# Reading a minibinder's interface with DNA polymerase III subunit chi

The target is DNA polymerase III subunit chi from a Paracoccaceae bacterium: MVKVFFYQSDGPPTKLLFTLLEKSRSQDWNILLSCSDRDEVEFLHEQLWVQPDNHFVGMGIAGYEFDQFQPVLLSDKPHFTNDPQVMIATGNSTIEPDIVDKFTRIMVVFNQNDQKELEASREKWKLLSGLGHHMQLYCQDRNGWTLKAEANQEQKEGN

The starting design is a 65-residue minibinder: SLTKEELIKILKNLGKFFDDEHKEKLKNSGKSVKEIKKELRIDYEEAGEVIIAMIKEKEEEEKKQ

Predicted complex (target, then binder):
Amino acid sequence: MVKVFFYQSDGPPTKLLFTLLEKSRSQDWNILLSCSDRDEVEFLHEQLWVQPDNHFVGMGIAGYEFDQFQPVLLSDKPHFTNDPQVMIATGNSTIEPDIVDKFTRIMVVFNQNDQKELEASREKWKLLSGLGHHMQLYCQDRNGWTLKAEANQEQKEGN
Amino acid sequence: SLTKEELIKILKNLGKFFDDEHKEKLKNSGKSVKEIKKELRIDYEEAGEVIIAMIKEKEEEEKKQ
């Protein structure tokens, strides 16, 4: 059982993706960025490199000897060579249920204005919540990110 | 000359080295963030490839002993 965040973006979520990479790296966590196919891997790799902010995050496409030293690997298949603590999954990606427990954190990031991403992300929500994972959905609005749904929440004993 | 162990340590810290370089260039170069990141991407990828090749060379030398 792991904690799973869903981020429902209002538009393409490239800036959010970079922010999540940087925040995970600040915890010394390595990341698998799970994509739907090779085209998405190549697209996001190019888009994430050029994000304008004050941080550089080392990243690469999986399949090379340098993989084991990369803090971020982009892949369209399960890939563990960099020993990742975090999986960040795109809306159209597929999450294999038997690898979920290998991660400390799972984040699903999708564009609510893309019907295919929305439907695929709803299927991931159903799958992961049905397995009993603690689920939180954050939706982007004018004021930032608001928690809109939760599933399988832990009972907090007044802590 | 650097040992295999030292080269591996460099690879593990390569991202941090380039993050530090990015911050320094933001302060001193007059280039845009986007321009700096494109240059650093090329240098990061080349450094990774070069250091991997150096590690492979050290491994081949060890096999000949």
């Amino acid at each position: 059982m792991v904690k799973v965040f869903f981020y429902q973006s209002d538009g393409p979520p490239t800036k959010l993706l970079f922010t999540l990479l940087e925040k995970s790296r600040s915890q010394d966590w390595n990341i698998l960025l799970s994509c739907s196919d090779r085209d998405e891997v190549e697209f996001l790799h190019e888009q994430l490199w050029v994000q304008p902010d004050n941080h550089f995050v080392g990243m690469g496409i999986a399949g090379y000897e340098f993989d084991q030293f990369q803090p971020v690997l982009l892949s369209d298949k399960p890939h563990f060579t960099n020993d990742p603590q975090v999986m960040i999954a795109t809306g159209n990606s597929t999450i294999e249920p038997d690898i979920v427990d290998k991660f400390t954190r799972i984040m699903v990031v999708f564009n609510q204005n893309d019907q295919k991403e929305l439907e695929a992300s709803r299927e991931k929500w159903k799958l992961l919540s049905g397995l009993g994972h603690h689920m939180q959905l954050y939706c982007q609005d004018r004021n930032g990110w608001t928690l809109k749904a939760e599933a399988n929440q832990e009972q907090k004993e007044g802590n | 000359s650097l040992t295999k162990e030292e080269l591996i340590k460099i690879l593990k810290n390569l991202g941090k080295f380039f993050d530090d370089e990015h911050k320094e260039k933001l302060k001193n170069s007059g280039k845009s963030v986007k321009e700096i990141k494109k240059e650093l991407r090329i240098d990061y990828e080349e450094a990774g490839e070069v250091i991997i090749a150096m590690i492979k060379e050290k491994e081949e030398e060890e096999k000949k002993q």

The site combines target helix residues, including E46, W49, V50 and F69, with loop residues, including Q51 through F56, E65, F66 and Q70. Two binder helices face it. All structures and outcomes here are computed predictions about the interface, not measurements. Each mutant is built on and compared with the incumbent, the best design so far, and replacements are always in the binder.

## Mutant 1

R41K and Y44W alter the second helix. R41 forms a salt bridge with target E46 and leans on W49; Y44 touches target W49, F56, G58 and F66 and hydrogen-bonds to Q70. The mutant scores far below the incumbent, with no reliable placement. Lysine has less reach than arginine, and tryptophan adds bulk while dropping the hydroxyl; either could matter.

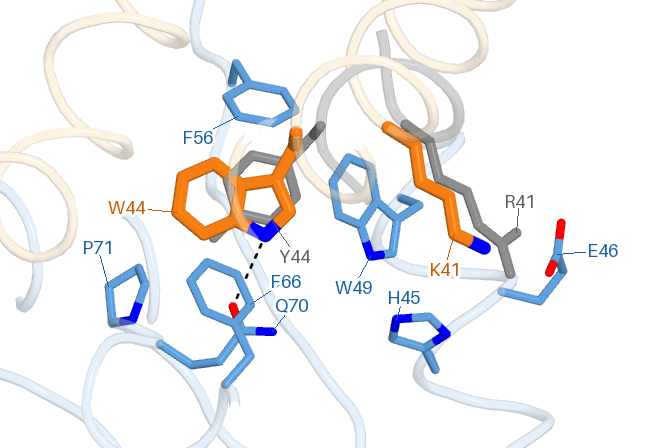
R41K and Y44W near target E46, W49 and Q70, with old side chains gray, new ones orange and target residues blue. Dashes in these pictures mark polar contacts in a single prediction; the discussion ignores those that don't recur across predictions.

## Mutant 2

L26Y, L40F and R41W put aromatics where the binder meets target N54, F56 and the E46/W49 pair, respectively. Predicted affinity is much lower, and the binding mode is uncertain. The rings may crowd the interface, and tryptophan cannot keep the salt bridge.

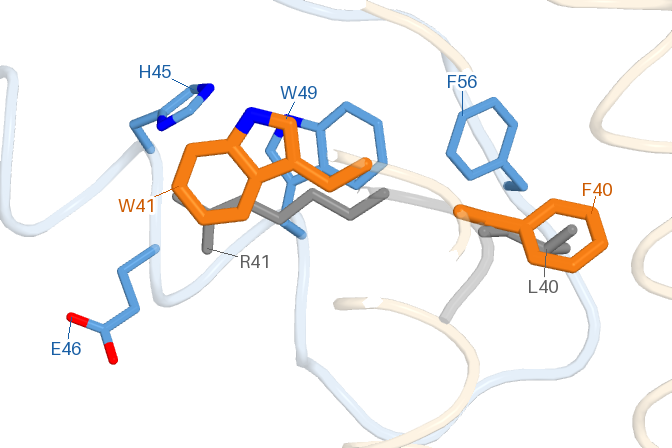
L40F and R41W beside target E46, W49 and F56.

## Mutant 3

L40D and R41T replace the leucine against target F56 and the arginine paired with E46. This pair comes out far behind in the prediction, without a convincing pose. Aspartate is a poor partner for a phenyl ring, and threonine is short and uncharged.

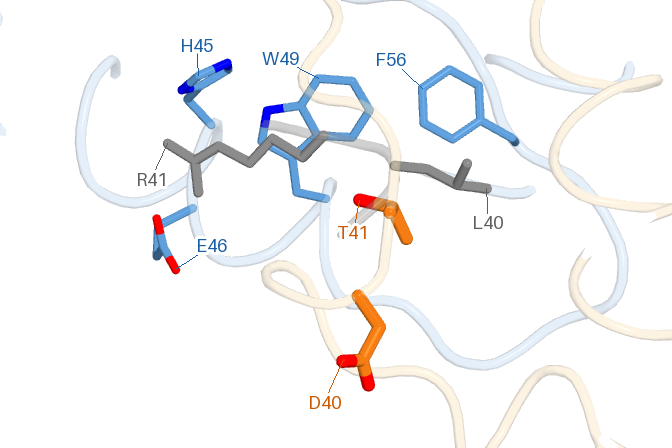
L40D and R41T, laid onto the earlier design's pose, near target E46, W49 and F56.

## Mutant 4

L14I, G15I and Y44K change a contact with target F66, a glycine grazing F56, and the tyrosine among the target's aromatics. The design scores far lower and cannot be placed confidently. Losing the tyrosine's broad contact is a plausible cause, though the isoleucines may contribute.

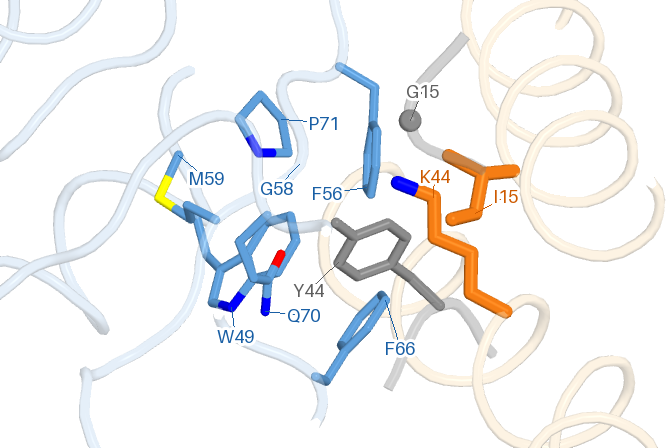
G15I and Y44K, laid onto the earlier design's pose, near target W49, F56, F66 and Q70.

## Mutant 5

G15K, V33D and I52E introduce charges. G15 skims target F56, V33 rests against P52 and D53, and I52 meets E65 and F69. Predicted affinity falls steeply, and no dependable pose emerges. Both new acids would lie near target acids, suggesting repulsion.

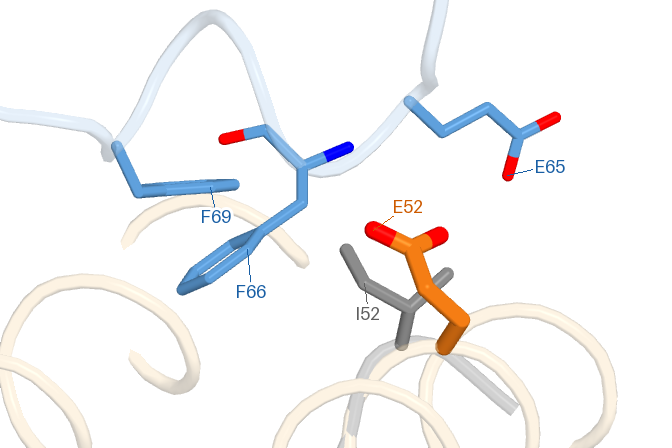
I52E, laid onto the earlier design's pose, near target E65, F66 and F69.

## Mutant 6

R41L replaces the partner of target E46 and W49, while E45D shortens a side chain brushing target H45 and W49. The mutant scores far below the incumbent. L41 still touches W49 but forms no salt bridge, and D45 has no lasting contact. The missing charge pair is the likeliest explanation.

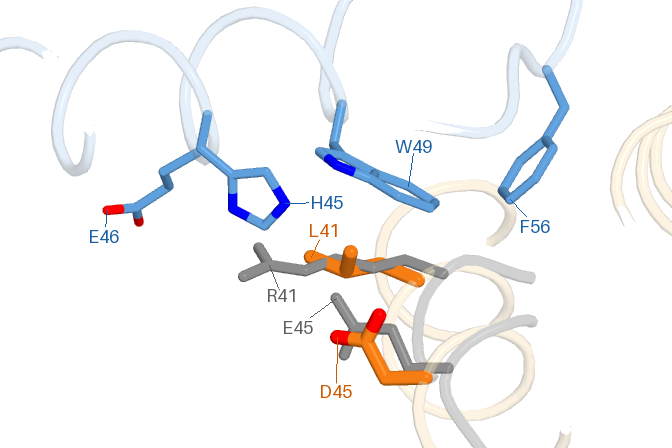
R41L and E45D near target H45, E46 and W49.

## Mutant 7

K12N and L26I change first-helix residues touching target F69 and N54, respectively. The mutant comes out ahead in the prediction and becomes the incumbent. Both new residues keep those partners, while binder K37 gains target F18 and binder K34 loses V50. These contacts do not clearly explain the gain.

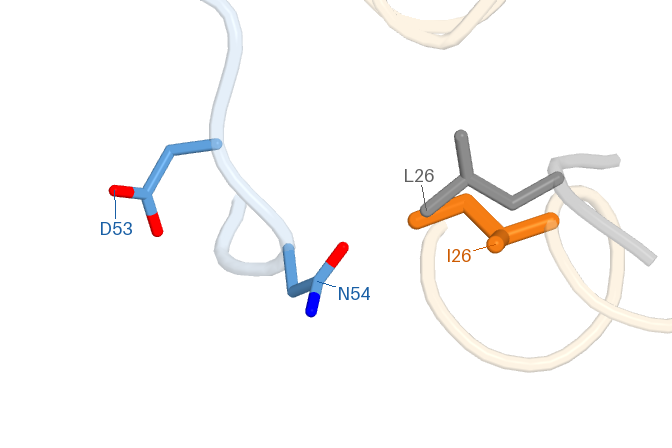
L26I beside target D53 and N54.

## Mutant 8

K34V replaces a lysine now without a stable partner, and G48L replaces a glycine just reaching target F66. Predicted affinity is higher, so both carry forward. V34 nestles against target V50 and P52, and L48 and binder E49 meet F66. Binder L11 and L14 lose F66, and K37 loses target F18. The new nonpolar contacts probably outweigh these losses, though neither replacement is tested alone.

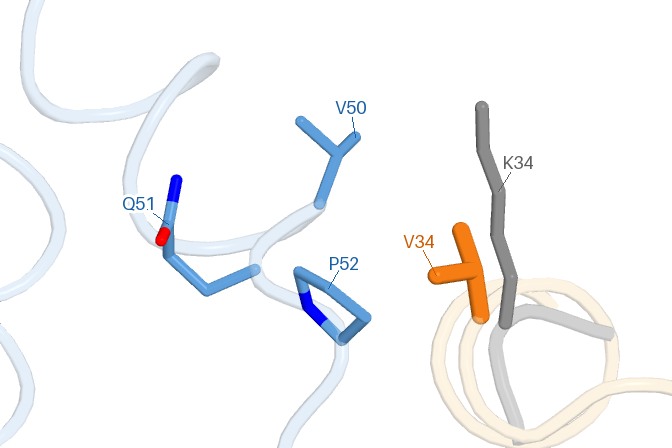
K34V near target V50, Q51 and P52.

## Mutant 9

H22F replaces a histidine that touches target N54 and F56 and now hydrogen-bonds to N54's backbone; V33D replaces the valine against P52 and D53. The pair scores below the incumbent. F22 lies along target N54, H55 and F56, and D33 bonds to D53's backbone, but binder I26 loses N54 and K37 loses W49 and F56. An acid beside D53 may cost more than its hydrogen bond returns.

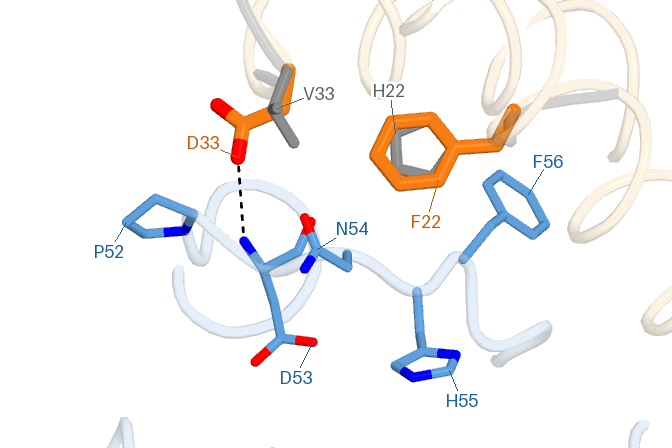
H22F and V33D along target P52 through F56.

## Mutant 10

G15P and F18M alter two binder residues at target F56, the glycine touching only faintly. The result is far behind in the prediction. P15 reaches target P71 and M18 keeps F56, but binder N12 loses F69 and K37 loses W49 and F56. Proline may distort the helix, and methionine offers no ring.

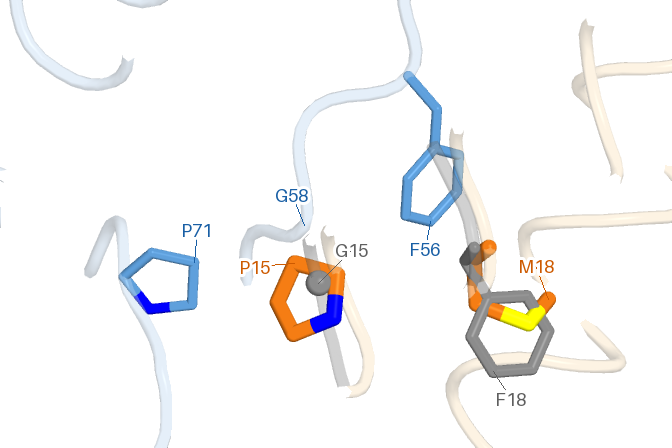
G15P and F18M near target F56, G58 and P71.

## Mutant 11

D19K, I26L and E49I change a hydrogen-bond partner of target F56's backbone and contacts with N54 and F66, respectively. Predicted affinity is much lower. L26 keeps N54, but K19 only grazes F56 and I49 only grazes F66. The lost backbone bond may matter, since lysine cannot accept a hydrogen bond as aspartate does.

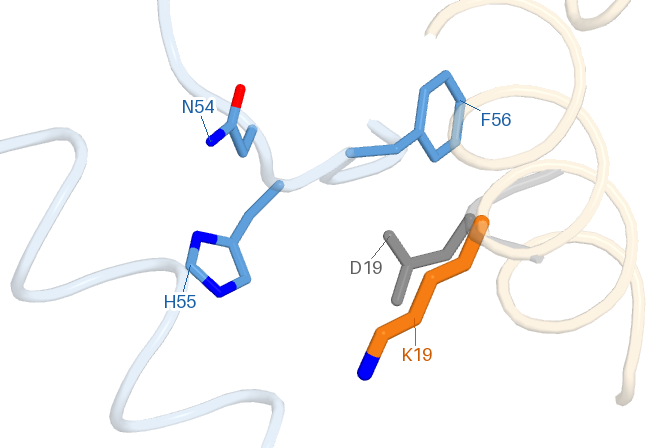
D19K beside target N54, H55 and F56.

## Mutant 12

K23R changes a lysine skimming target N54 and H55, and V33L enlarges the valine against P52 and D53. The mutant scores far below the incumbent. R23 remains marginal, L33 keeps only P52, and binder I52 gains F69. Such small shifts leave the large drop unexplained.

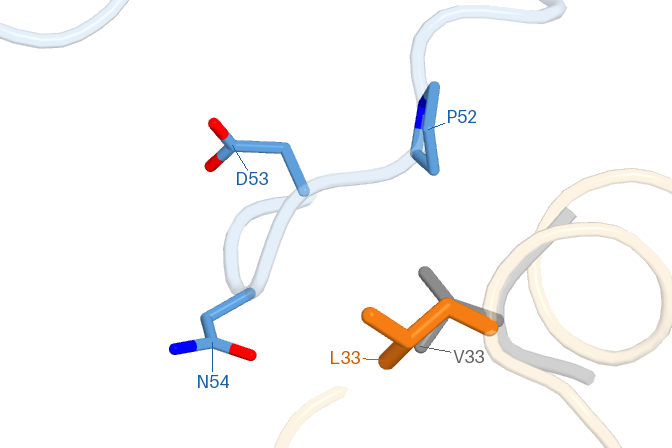
V33L near target P52, D53 and N54.

## Mutant 13

N12S and L48M replace contacts with target F69 and F66, respectively. The design comes out far behind in the prediction. S12 loses its hold, and M48 moves to target F69 and Q70, while binder Y44 packs less against Q70. Serine may be too short, and methionine may intrude on the tyrosine.

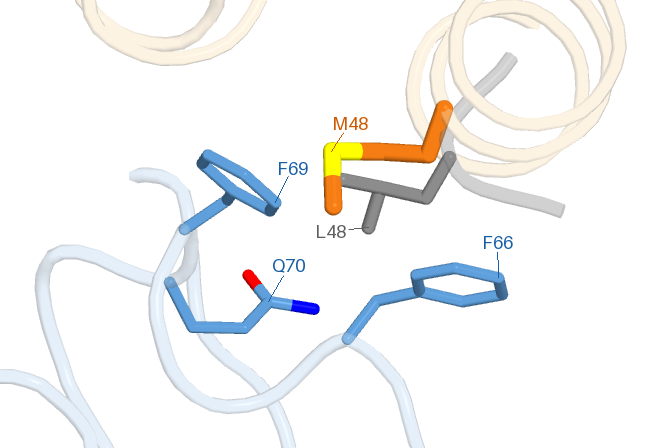
L48M near target F66, F69 and Q70.

## Mutant 14

K37E and K38E reverse two charges. K37 lies against target W49 and F56 and hydrogen-bonds to the backbones of Q51, D53 and H55; K38 just brushes V50. Predicted affinity drops sharply, with no trustworthy pose. Glutamate cannot donate hydrogen bonds to backbone carbonyls, which probably unseats this loop contact.

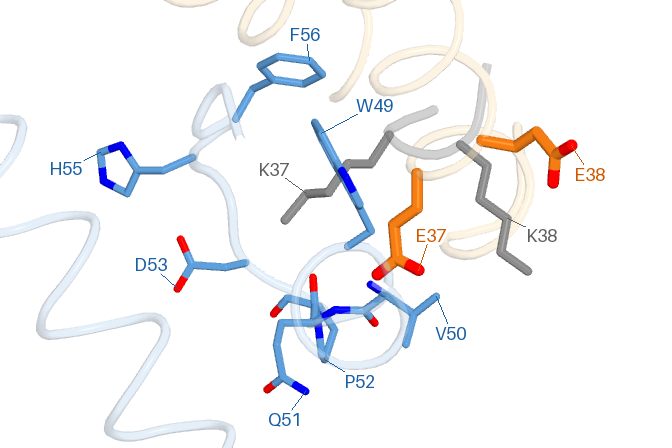
K37E and K38E, laid onto the earlier design's pose, near target W49 through D53, H55 and F56.

## Mutant 15

R41E reverses the charge facing target E46 and W49, and I52M replaces an isoleucine now only skimming E65, F66 and F69. The mutant scores far lower. E41 hydrogen-bonds to target W49 and M52 meets F66, but the salt bridge is gone and binder K37 loses W49 and F56. Every mutant lacking R41 has fallen far behind, suggesting that E46 favors arginine.

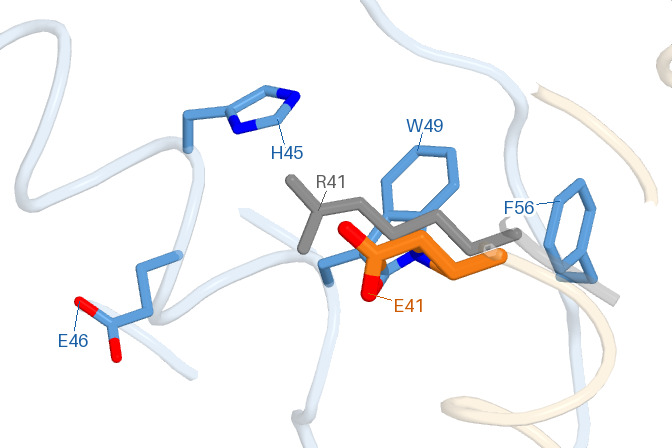
R41E facing target E46 and W49.

## Mutant 16

H22E and I52N replace the histidine at target N54 and F56 and the isoleucine near E65, F66 and F69. Predicted affinity is far lower, and the placement is unreliable. Both polar newcomers may suit their aromatic neighbors poorly.

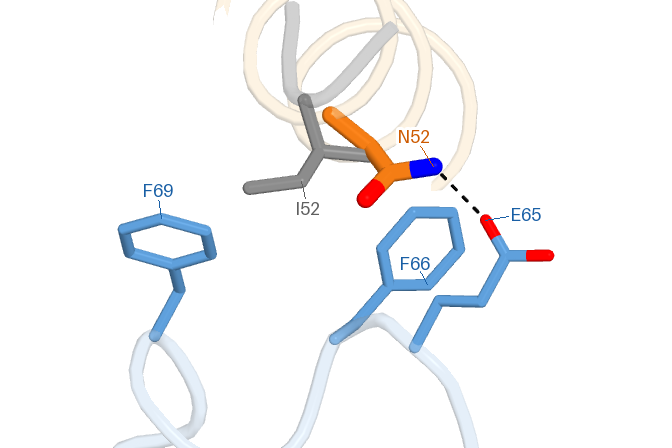
I52N near target E65, F66 and F69.

## Mutant 17

H22F, V33L and I52M combine replacements seen separately. H22 touches target N54 and F56, V33 touches P52 and D53, and I52 grazes E65, F66 and F69. The mutant scores above the incumbent and takes its place. F22 spans target N54, H55 and F56, L33 meets D53, and M52 settles against E65 and F66. Broader packing may explain the gain. Each replacement previously appeared in a losing mutant, so a combined result is no verdict on its parts.

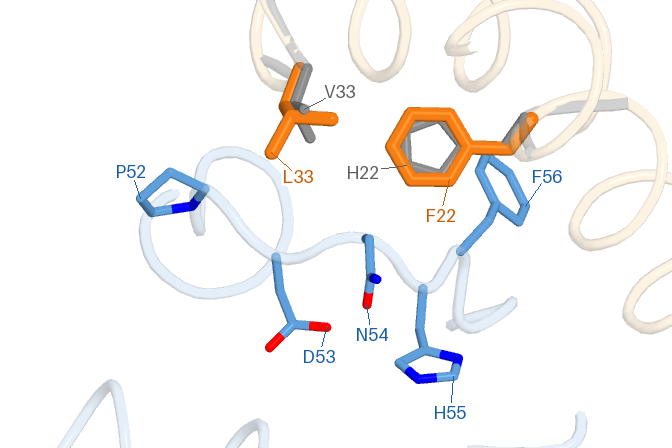
H22F and V33L along target P52 through F56.

## Mutant 18

K23Q changes a lysine now hydrogen-bonded to target H55, and K37P replaces the lysine bonded to the Q51, D53 and H55 backbones. The pair comes out far behind in the prediction. Q23 bonds to target N54's backbone, while P37 touches only P52. Proline probably hurts both by removing the loop's hydrogen bonds and by straining the helix.

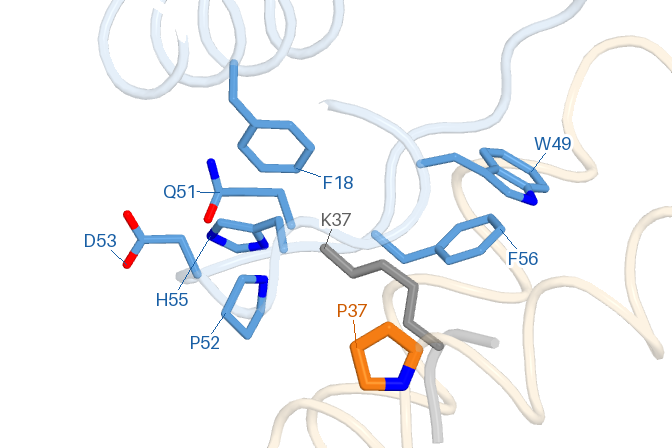
K37P near target W49, Q51, P52, D53, H55 and F56.

## Mutant 19

E21I, in the first helix, and S32T, in a loop, change residues with no stable target partner. Predicted affinity is about the same, and the incumbent stays. Neither new residue engages the target, which likely explains the tie, although binder K37 loses its packing against W49 and F56.

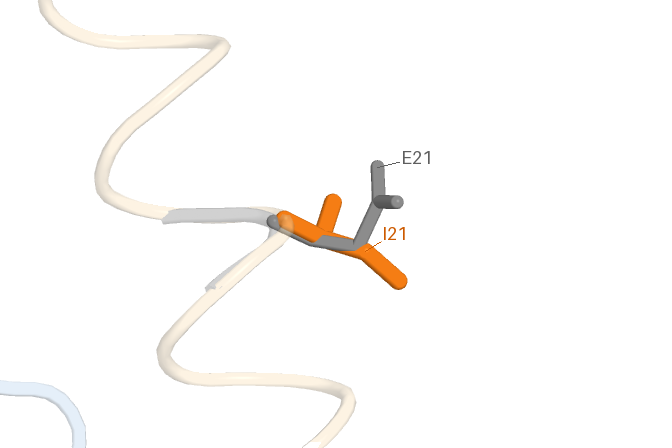
E21I, with no target residue close enough to be drawn.

## What the target wants

The best design is mutant 17, which carries K12N, H22F, L26I, V33L, K34V, G48L and I52M. It scores far above the start, with a confidently predicted interface.

Its sequence is: SLTKEELIKILNNLGKFFDDEFKEKIKNSGKSLVEIKKELRIDYEEALEVIMAMIKEKEEEEKKQ

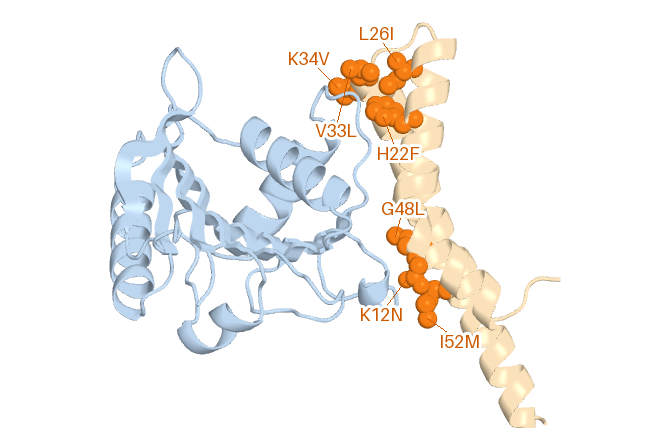
The final complex, with the target pale blue, the binder pale orange and side chains that differ from the start as orange spheres.

The predictions favor keeping the binder's polar anchors: K37 for the backbones of target Q51, D53 and H55, R41 for E46, and D19 for the backbone of F56. Binder Y44 supplies both a ring against target W49 and F56 and a hydrogen bond to Q70, while binder K56 pairs with target E65.

Around these, they favor nonpolar side chains: binder F18, F22 and L40 against target F56, V34 against V50 and P52, L48 against F66, and M52 against E65 and F66. They disfavor acids near target E46, D53 and E65, prolines within the helices, and swaps at binder positions 37, 41 and 44. Because every mutant combines replacements, these preferences remain inferences.